Q: The target is a DNA-binding transcriptional regulator from Pseudomonadota.

Target sequence: MKIRPINPRKRESDADFRALARALAALGEPQQVAAFLRDLCTPAELEAMCDRWKVVPLIESGEPYRAIHEKTGVSVTTIGRVARTLSEGAGGYSAALEAVAATTA

Starting nanobody sequence: QVQLVESGGGLVQPGGSLRLSCVDSRSDLAGYLLNWYRQAPGKERELVAALLPNGSAKYADSVKGRFTISRDNAKNTVYLQMRDLKPEDTAVYYCNLENLMIMERSPWGQGTQVTVSS

The predicted pose of the binder on its target:
């Protein structure tokens, strides 16, 4: 599991996470964000993040997990975890999908 | 290449109703942002309504409360129900699908003409 439990005594690690989020938010251009993520992450980490992101709209539209797996190659285990995060998580996936949809011209 | 076909337009009086349809030959709307646009003579194409994958709908201010976007997954069809039509709604209406992962829209179809006049 990639999500760690929150430790209330680790205020500096929360500050570190917020600093990372602030850097991502400040870049503003997709090419700059892509470059930052390539520097920050291993190829395996990027692949895992891309896998999780690309199944979000399919899950939200009610697509069966098996069909999502066949369309994307993403494991059913990962699809299930993303679905649980959509319903029980921080709301970040939904916010990002809304933001991307709002750039529709 | 996928081609969407719009239908259901026509001539109506102010206050009338029409239901536009858009059929996707691929038979799969899953995961797409579903859009209706319109283009009046001499104007640029403008977004009228969008349906997000989760079923949330968004509307241009000029049509809120009068238009409803929806889909029927079994028929792979997107609808735009238009009520209380006004002369300013006169336009060619187009649908498209947008793949939010690659920011790519389906090609524009021929559209369907809606004319509102007394």
């Amino acid at each position: 599991m990639k999500i760690r439990p929150i430790n209330p005594r680790k205020r500096e690690s929360d500050a570190d996470f917020r600093a990372l989020a602030r850097a991502l938010a400040a870049l503003g251009e997709p090419q700059q964000v892509a470059a930052f993520l390539r520097d920050l992450c291993t190829p395996a980490e990027l692949e895992a993040m891309c896998d999780r992101w690309k199944v979000v709209p399919l899950i939200e539209s009610g697509e069966p997990y098996r069909a999502i797996h066949e369309k994307t190659g993403v494991s059913v285990t990962t699809i299930g975890r993303v679905a649980r995060t959509l319903s029980e998580g921080a709301g970040g996936y939904s916010a990002a999908l809304e933001a991307v949809a709002a750039t529709t011209a | 290449q996928v081609q969407l076909v719009e239908s259901g337009g026509g001539l109506v009086q102010p206050g009338g109703s029409l239901r536009l349809s858009c059929v996707d030959s691929r038979s799969d709307l899953a995961g797409y942002l579903l859009n209706w646009y319109r283009q009046a003579p001499g104007k640029e194409r403008e977004l009228v309504a969008a349906l997000l994958p989760n079923g949330s709908a968004k509307y241009a201010d000029s049509v809120k409360g009068r238009f409803t976007i929806s889909r029927d997954n079994a028929k792979n069809t997107v609808y735009l129900q238009m009520r209380d039509l006004k002369p300013e709604d006169t336009a060619v209406y187009y649908c498209n699908l947008e793949n939010l992962m690659i920011m790519e829209r389906s090609p524009w179809g021929q559209g369907t003409q809606v004319t509102v006049s007394s």

A: All structures and outcomes here are computed predictions, so real binding may differ.

Q: What does R to P at position 105, in the binder's CDR3, do?

A: Predicted affinity falls. The arginine only grazes target T104, yet the proline mutant cannot be placed reliably on the target. Proline may restrict the loop's backbone unfavorably. The starting design remains the incumbent, the best so far.

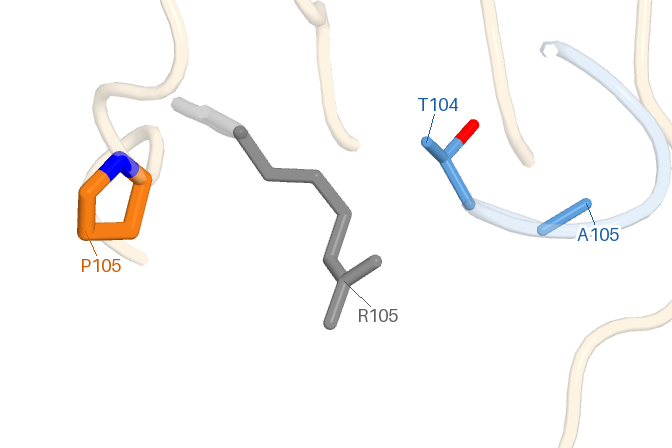
R (gray) to P (orange) at position 105, with target T104 and A105 in blue. Dashes in these pictures mark polar contacts in a single prediction; only those that persist from model to model count as bonds in the text.

Q: And R to M at position 105?

A: Predicted affinity is about the same, so the incumbent stays. Methionine makes no consistent target contact, which suggests that arginine's charge and its brush with target T104 contribute little.

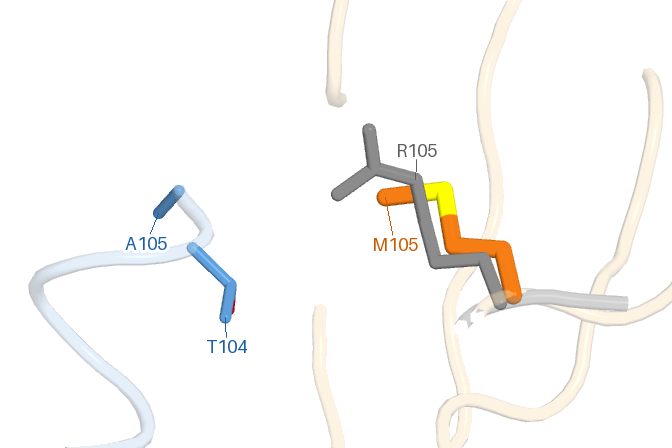
R to M at position 105, beside target T104 and A105.

Q: How about M to I at position 101, also in CDR3?

A: This mutant comes out ahead in the prediction and becomes the incumbent. Both side chains rest against target W53, K54 and P57, while binder L33 loses touch with target T104, so contacts alone don't explain the gain. Perhaps the stiffer, branched isoleucine gives up less freedom when it settles onto this helix.

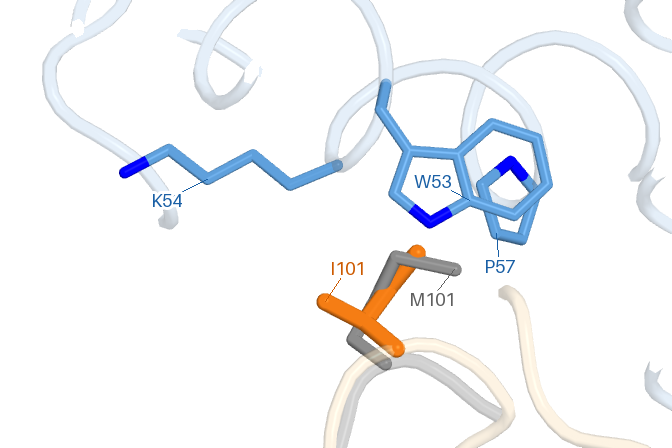
M to I at position 101, with target W53, K54 and P57.

Q: What happens with A to H at position 30, in CDR1?

A: Predicted affinity rises, and the swap is carried forward. Alanine contacts only target E63, whereas histidine also reaches S61. Its larger, polar ring plausibly covers more of this polar patch, where a target helix turns into a loop.

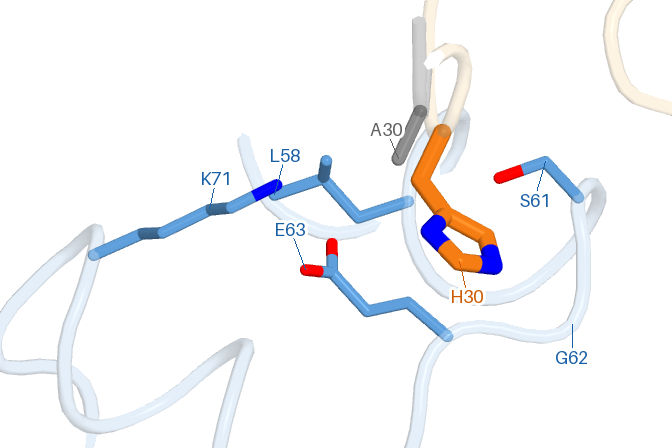
A to H at position 30, near target S61, G62 and E63.

Q: In CDR2, what about L to S at position 52?

A: Predicted affinity is far lower, and leucine stays. It lies against target E98 and A101, and with serine no dependable binding arrangement emerges. A small polar side chain probably cannot replace leucine's nonpolar cover of that helix.

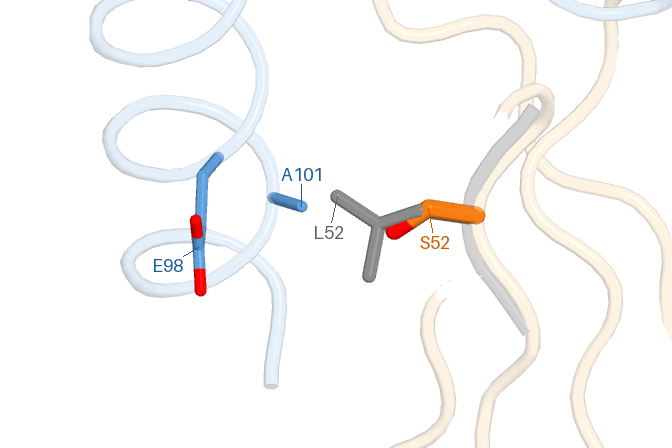
L to S at position 52, overlaid on the incumbent's pose, with target E98 and A101.

Q: How does L to M at position 33, in CDR1, fare?

A: It comes out roughly level in the prediction and is not adopted. Methionine touches target A101 just as leucine does, so either long, nonpolar side chain seems able to meet that alanine's methyl group.

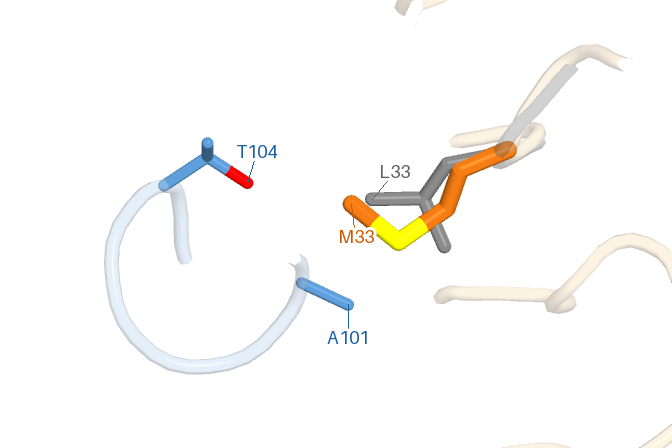
L to M at position 33, beside target A101 and T104.

Q: And N to S at position 54, in CDR2?

A: Predicted affinity is essentially unchanged, leaving the incumbent in place. Asparagine leans on target E60, while the shorter serine hardly reaches it. That contact appears to matter little.

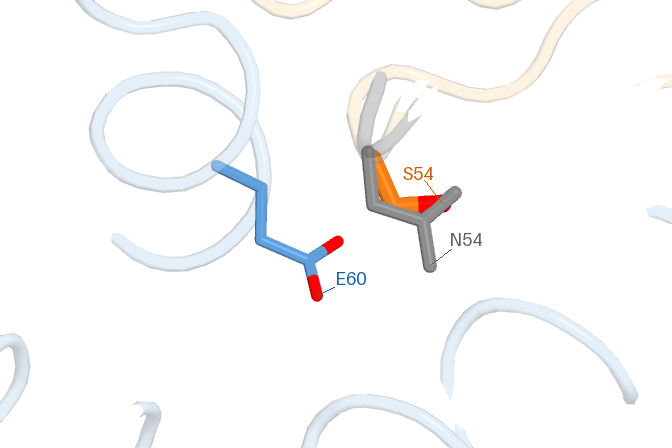
N to S at position 54, with target E60.

Q: Back in CDR1, what does L to V at position 33 do?

A: The mutant comes out behind in the prediction, so leucine is kept. Valine loses the contact with target A101, probably because it is too short, unlike leucine and methionine. Elsewhere, binder H30 picks up target G62, and binder M103 parts from target V100.

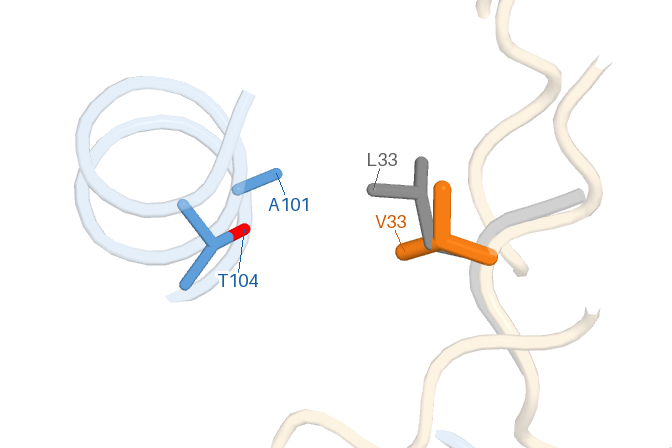
L to V at position 33, near target A101 and T104.

Q: What about L to Y at position 100, in CDR3?

A: Predicted affinity falls sharply, and the swap is dropped. Leucine nestles among target L97, V100 and A101, a nonpolar helix face. With tyrosine, the binder's placement becomes uncertain. The bulky ring and its hydroxyl likely fit this patch poorly.

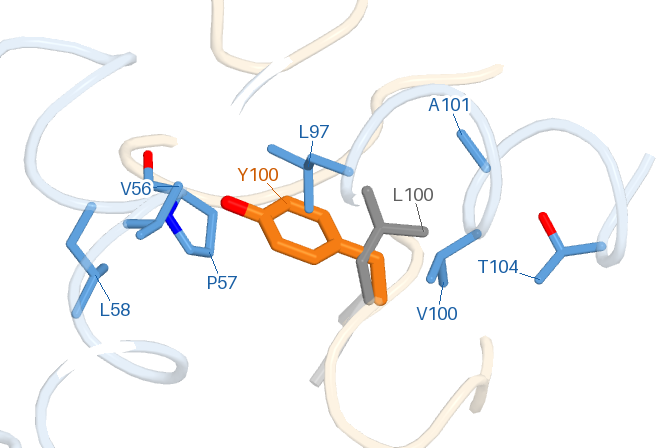
L to Y at position 100, overlaid on the incumbent's pose, with target L97, V100 and A101.

Q: How does L to P at position 52, in CDR2, compare?

A: It comes out far behind the incumbent in the prediction and is discarded. Leucine's contacts with target E98 and A101 give way to a complex with no trustworthy arrangement. Proline, like serine, lacks leucine's reach, which may explain both results, and it could also distort the loop.

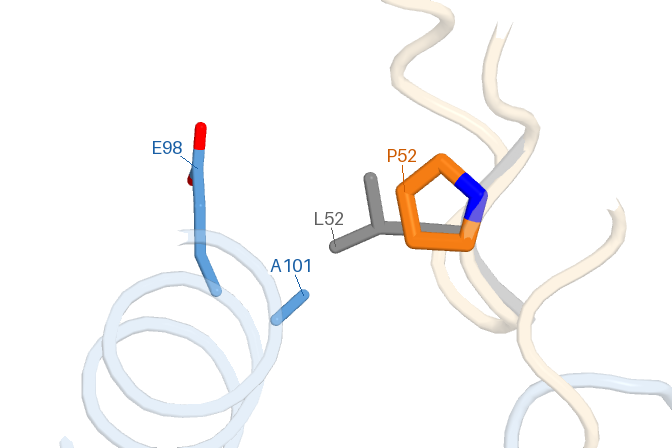
L to P at position 52, superimposed on the incumbent's pose, with target E98 and A101.

Q: And G to L at position 31, in CDR1?

A: Predicted affinity is much lower, so glycine remains. Its backbone forms a hydrogen bond with target S61, whereas the leucine mutant finds no convincing fit. Such a close backbone approach may leave no room for a large side chain.

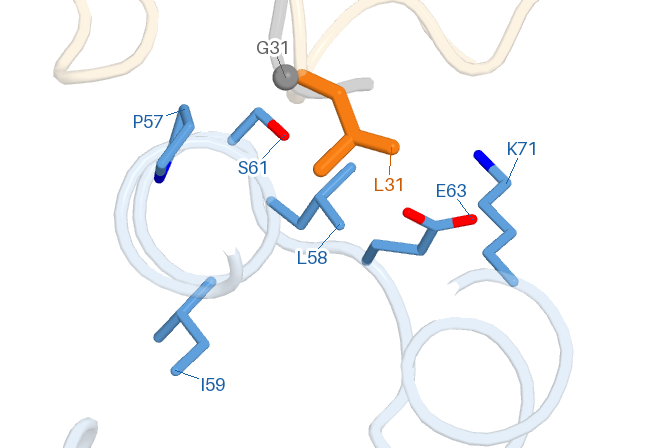
G to L at position 31, overlaid on the incumbent's pose, with target L58, S61 and K71.

Q: What follows from P to I at position 53, in CDR2?

A: A steep fall in predicted affinity, so the incumbent holds. Proline sits against target P57, S61 and L97, bridging two helical stretches. Isoleucine is also nonpolar, but leaves the binder's position unresolved. Proline's compact ring and fixed backbone probably matter here.

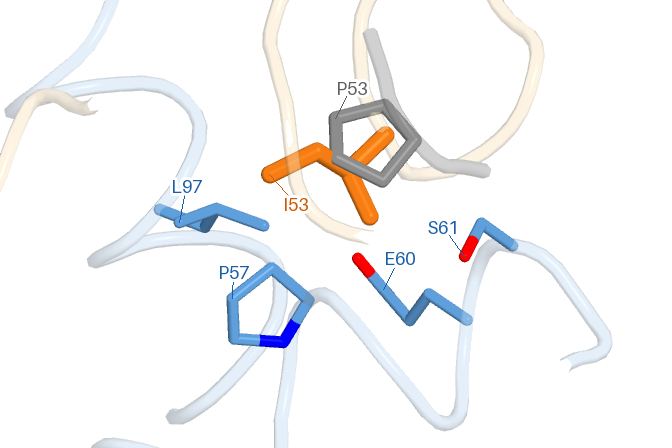
P to I at position 53, superimposed on the incumbent's pose, with target P57, S61 and L97.

Q: What about G to P at position 31, in CDR1?

A: This mutant comes out far behind in the prediction and is set aside. It has no reliable placement that would preserve glycine's hydrogen bond to target S61. Both proline and leucine add bulk and limit backbone angles, and either effect could be responsible.

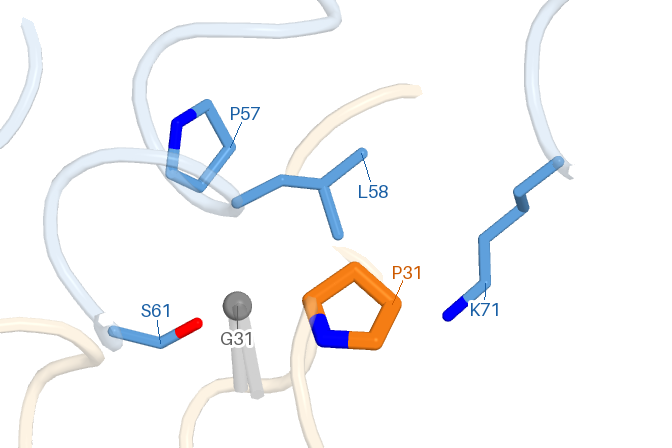
G to P at position 31, near target P57, L58, S61 and K71.

Q: How does K to N at position 58, in CDR2, turn out?

A: Predicted affinity falls a long way, and lysine is retained. It forms a salt bridge with target E98, while the mutant's binding arrangement is unclear. Asparagine is shorter and neutral, so losing the charge pair is a likely cause.

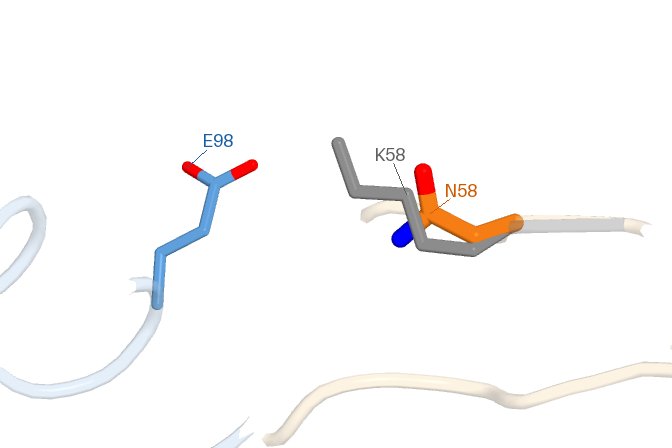
K to N at position 58, overlaid on the incumbent's pose, with target E98.

Q: And E to V at position 98, in the binder's CDR3?

A: Predicted affinity is higher, making this the new incumbent. Valine still rests on target T104 but gives up glutamate's hydrogen bond to it, and binder M103 loses its contact with that threonine too. These losses don't explain a gain. Possibly shielding a charged glutamate from water costs more than its hydrogen bond repays, while valine suits threonine's methyl group.

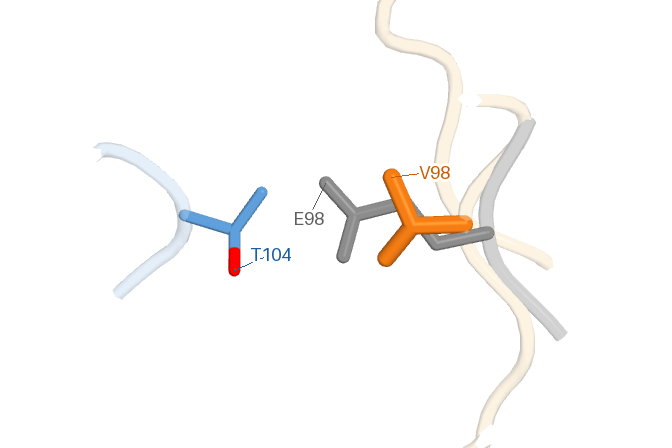
E to V at position 98, beside target T104.

Q: What does P to N at position 53, in CDR2, do?

A: Predicted affinity is far lower, so proline stays. Asparagine keeps contact with target P57, E60 and S61, adding hydrogen bonds to E60 and the P57 backbone, but leaves target L97. Binder R71 gains a hydrogen bond to the target's S61 backbone, and binder L100 and M103 reach target P57 and T103, respectively.

However, binder L52 separates from target E98 and A101, and binder K58 loses its salt bridge. The new bonds apparently cannot compensate. Together with the isoleucine result, this suggests that proline holds CDR2 in a shape that serves its neighbors.

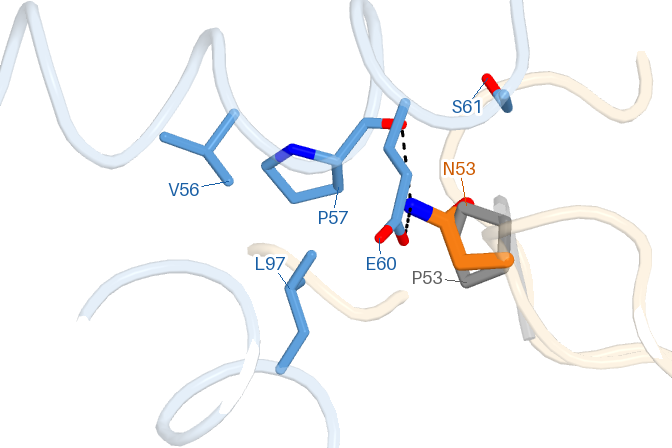
P to N at position 53, with target P57, E60, S61 and L97.

Q: Which design is best overall?

A: The one combining M to I at position 101, A to H at position 30 and E to V at position 98. Its predicted affinity is far higher than the starting design's, though confidence in its modelled interface is moderate.

Final sequence: QVQLVESGGGLVQPGGSLRLSCVDSRSDLHGYLLNWYRQAPGKERELVAALLPNGSAKYADSVKGRFTISRDNAKNTVYLQMRDLKPEDTAVYYCNLVNLIIMERSPWGQGTQVTVSS

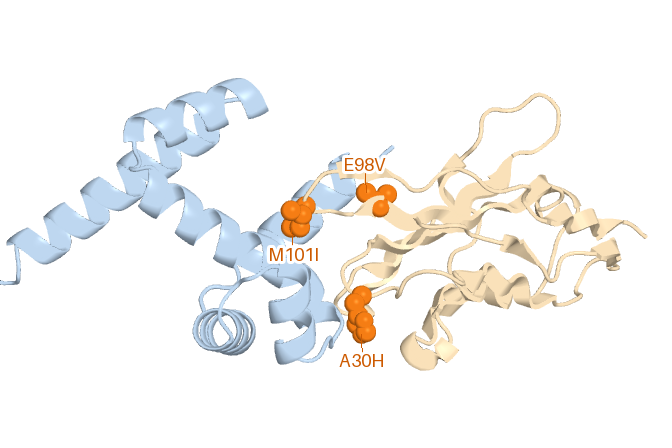
The whole final complex, with the target pale blue, the binder pale orange and side chains that differ from the start as orange spheres.

Q: What does this target want from a binder?

A: The predictions favor closely fitting nonpolar side chains against its helices. On the binder, that means leucine at 52 and 100, proline at 53, isoleucine at 101, and leucine or methionine at 33. They also favor glycine at 31 for a backbone hydrogen bond to target S61, lysine at 58 opposite target E98, histidine at 30 over target S61 and E63, and valine at 98 beside target T104.

Binder positions 54 and 105 look more forgiving, accepting serine and methionine respectively. The predictions argue against shorter side chains at 33 or 52, bulk at 31, tyrosine at 100, proline at 105, and giving up the proline at 53 or the charge at 58. In these models, extra hydrogen bonds do not make up for losing the existing packing and salt bridge.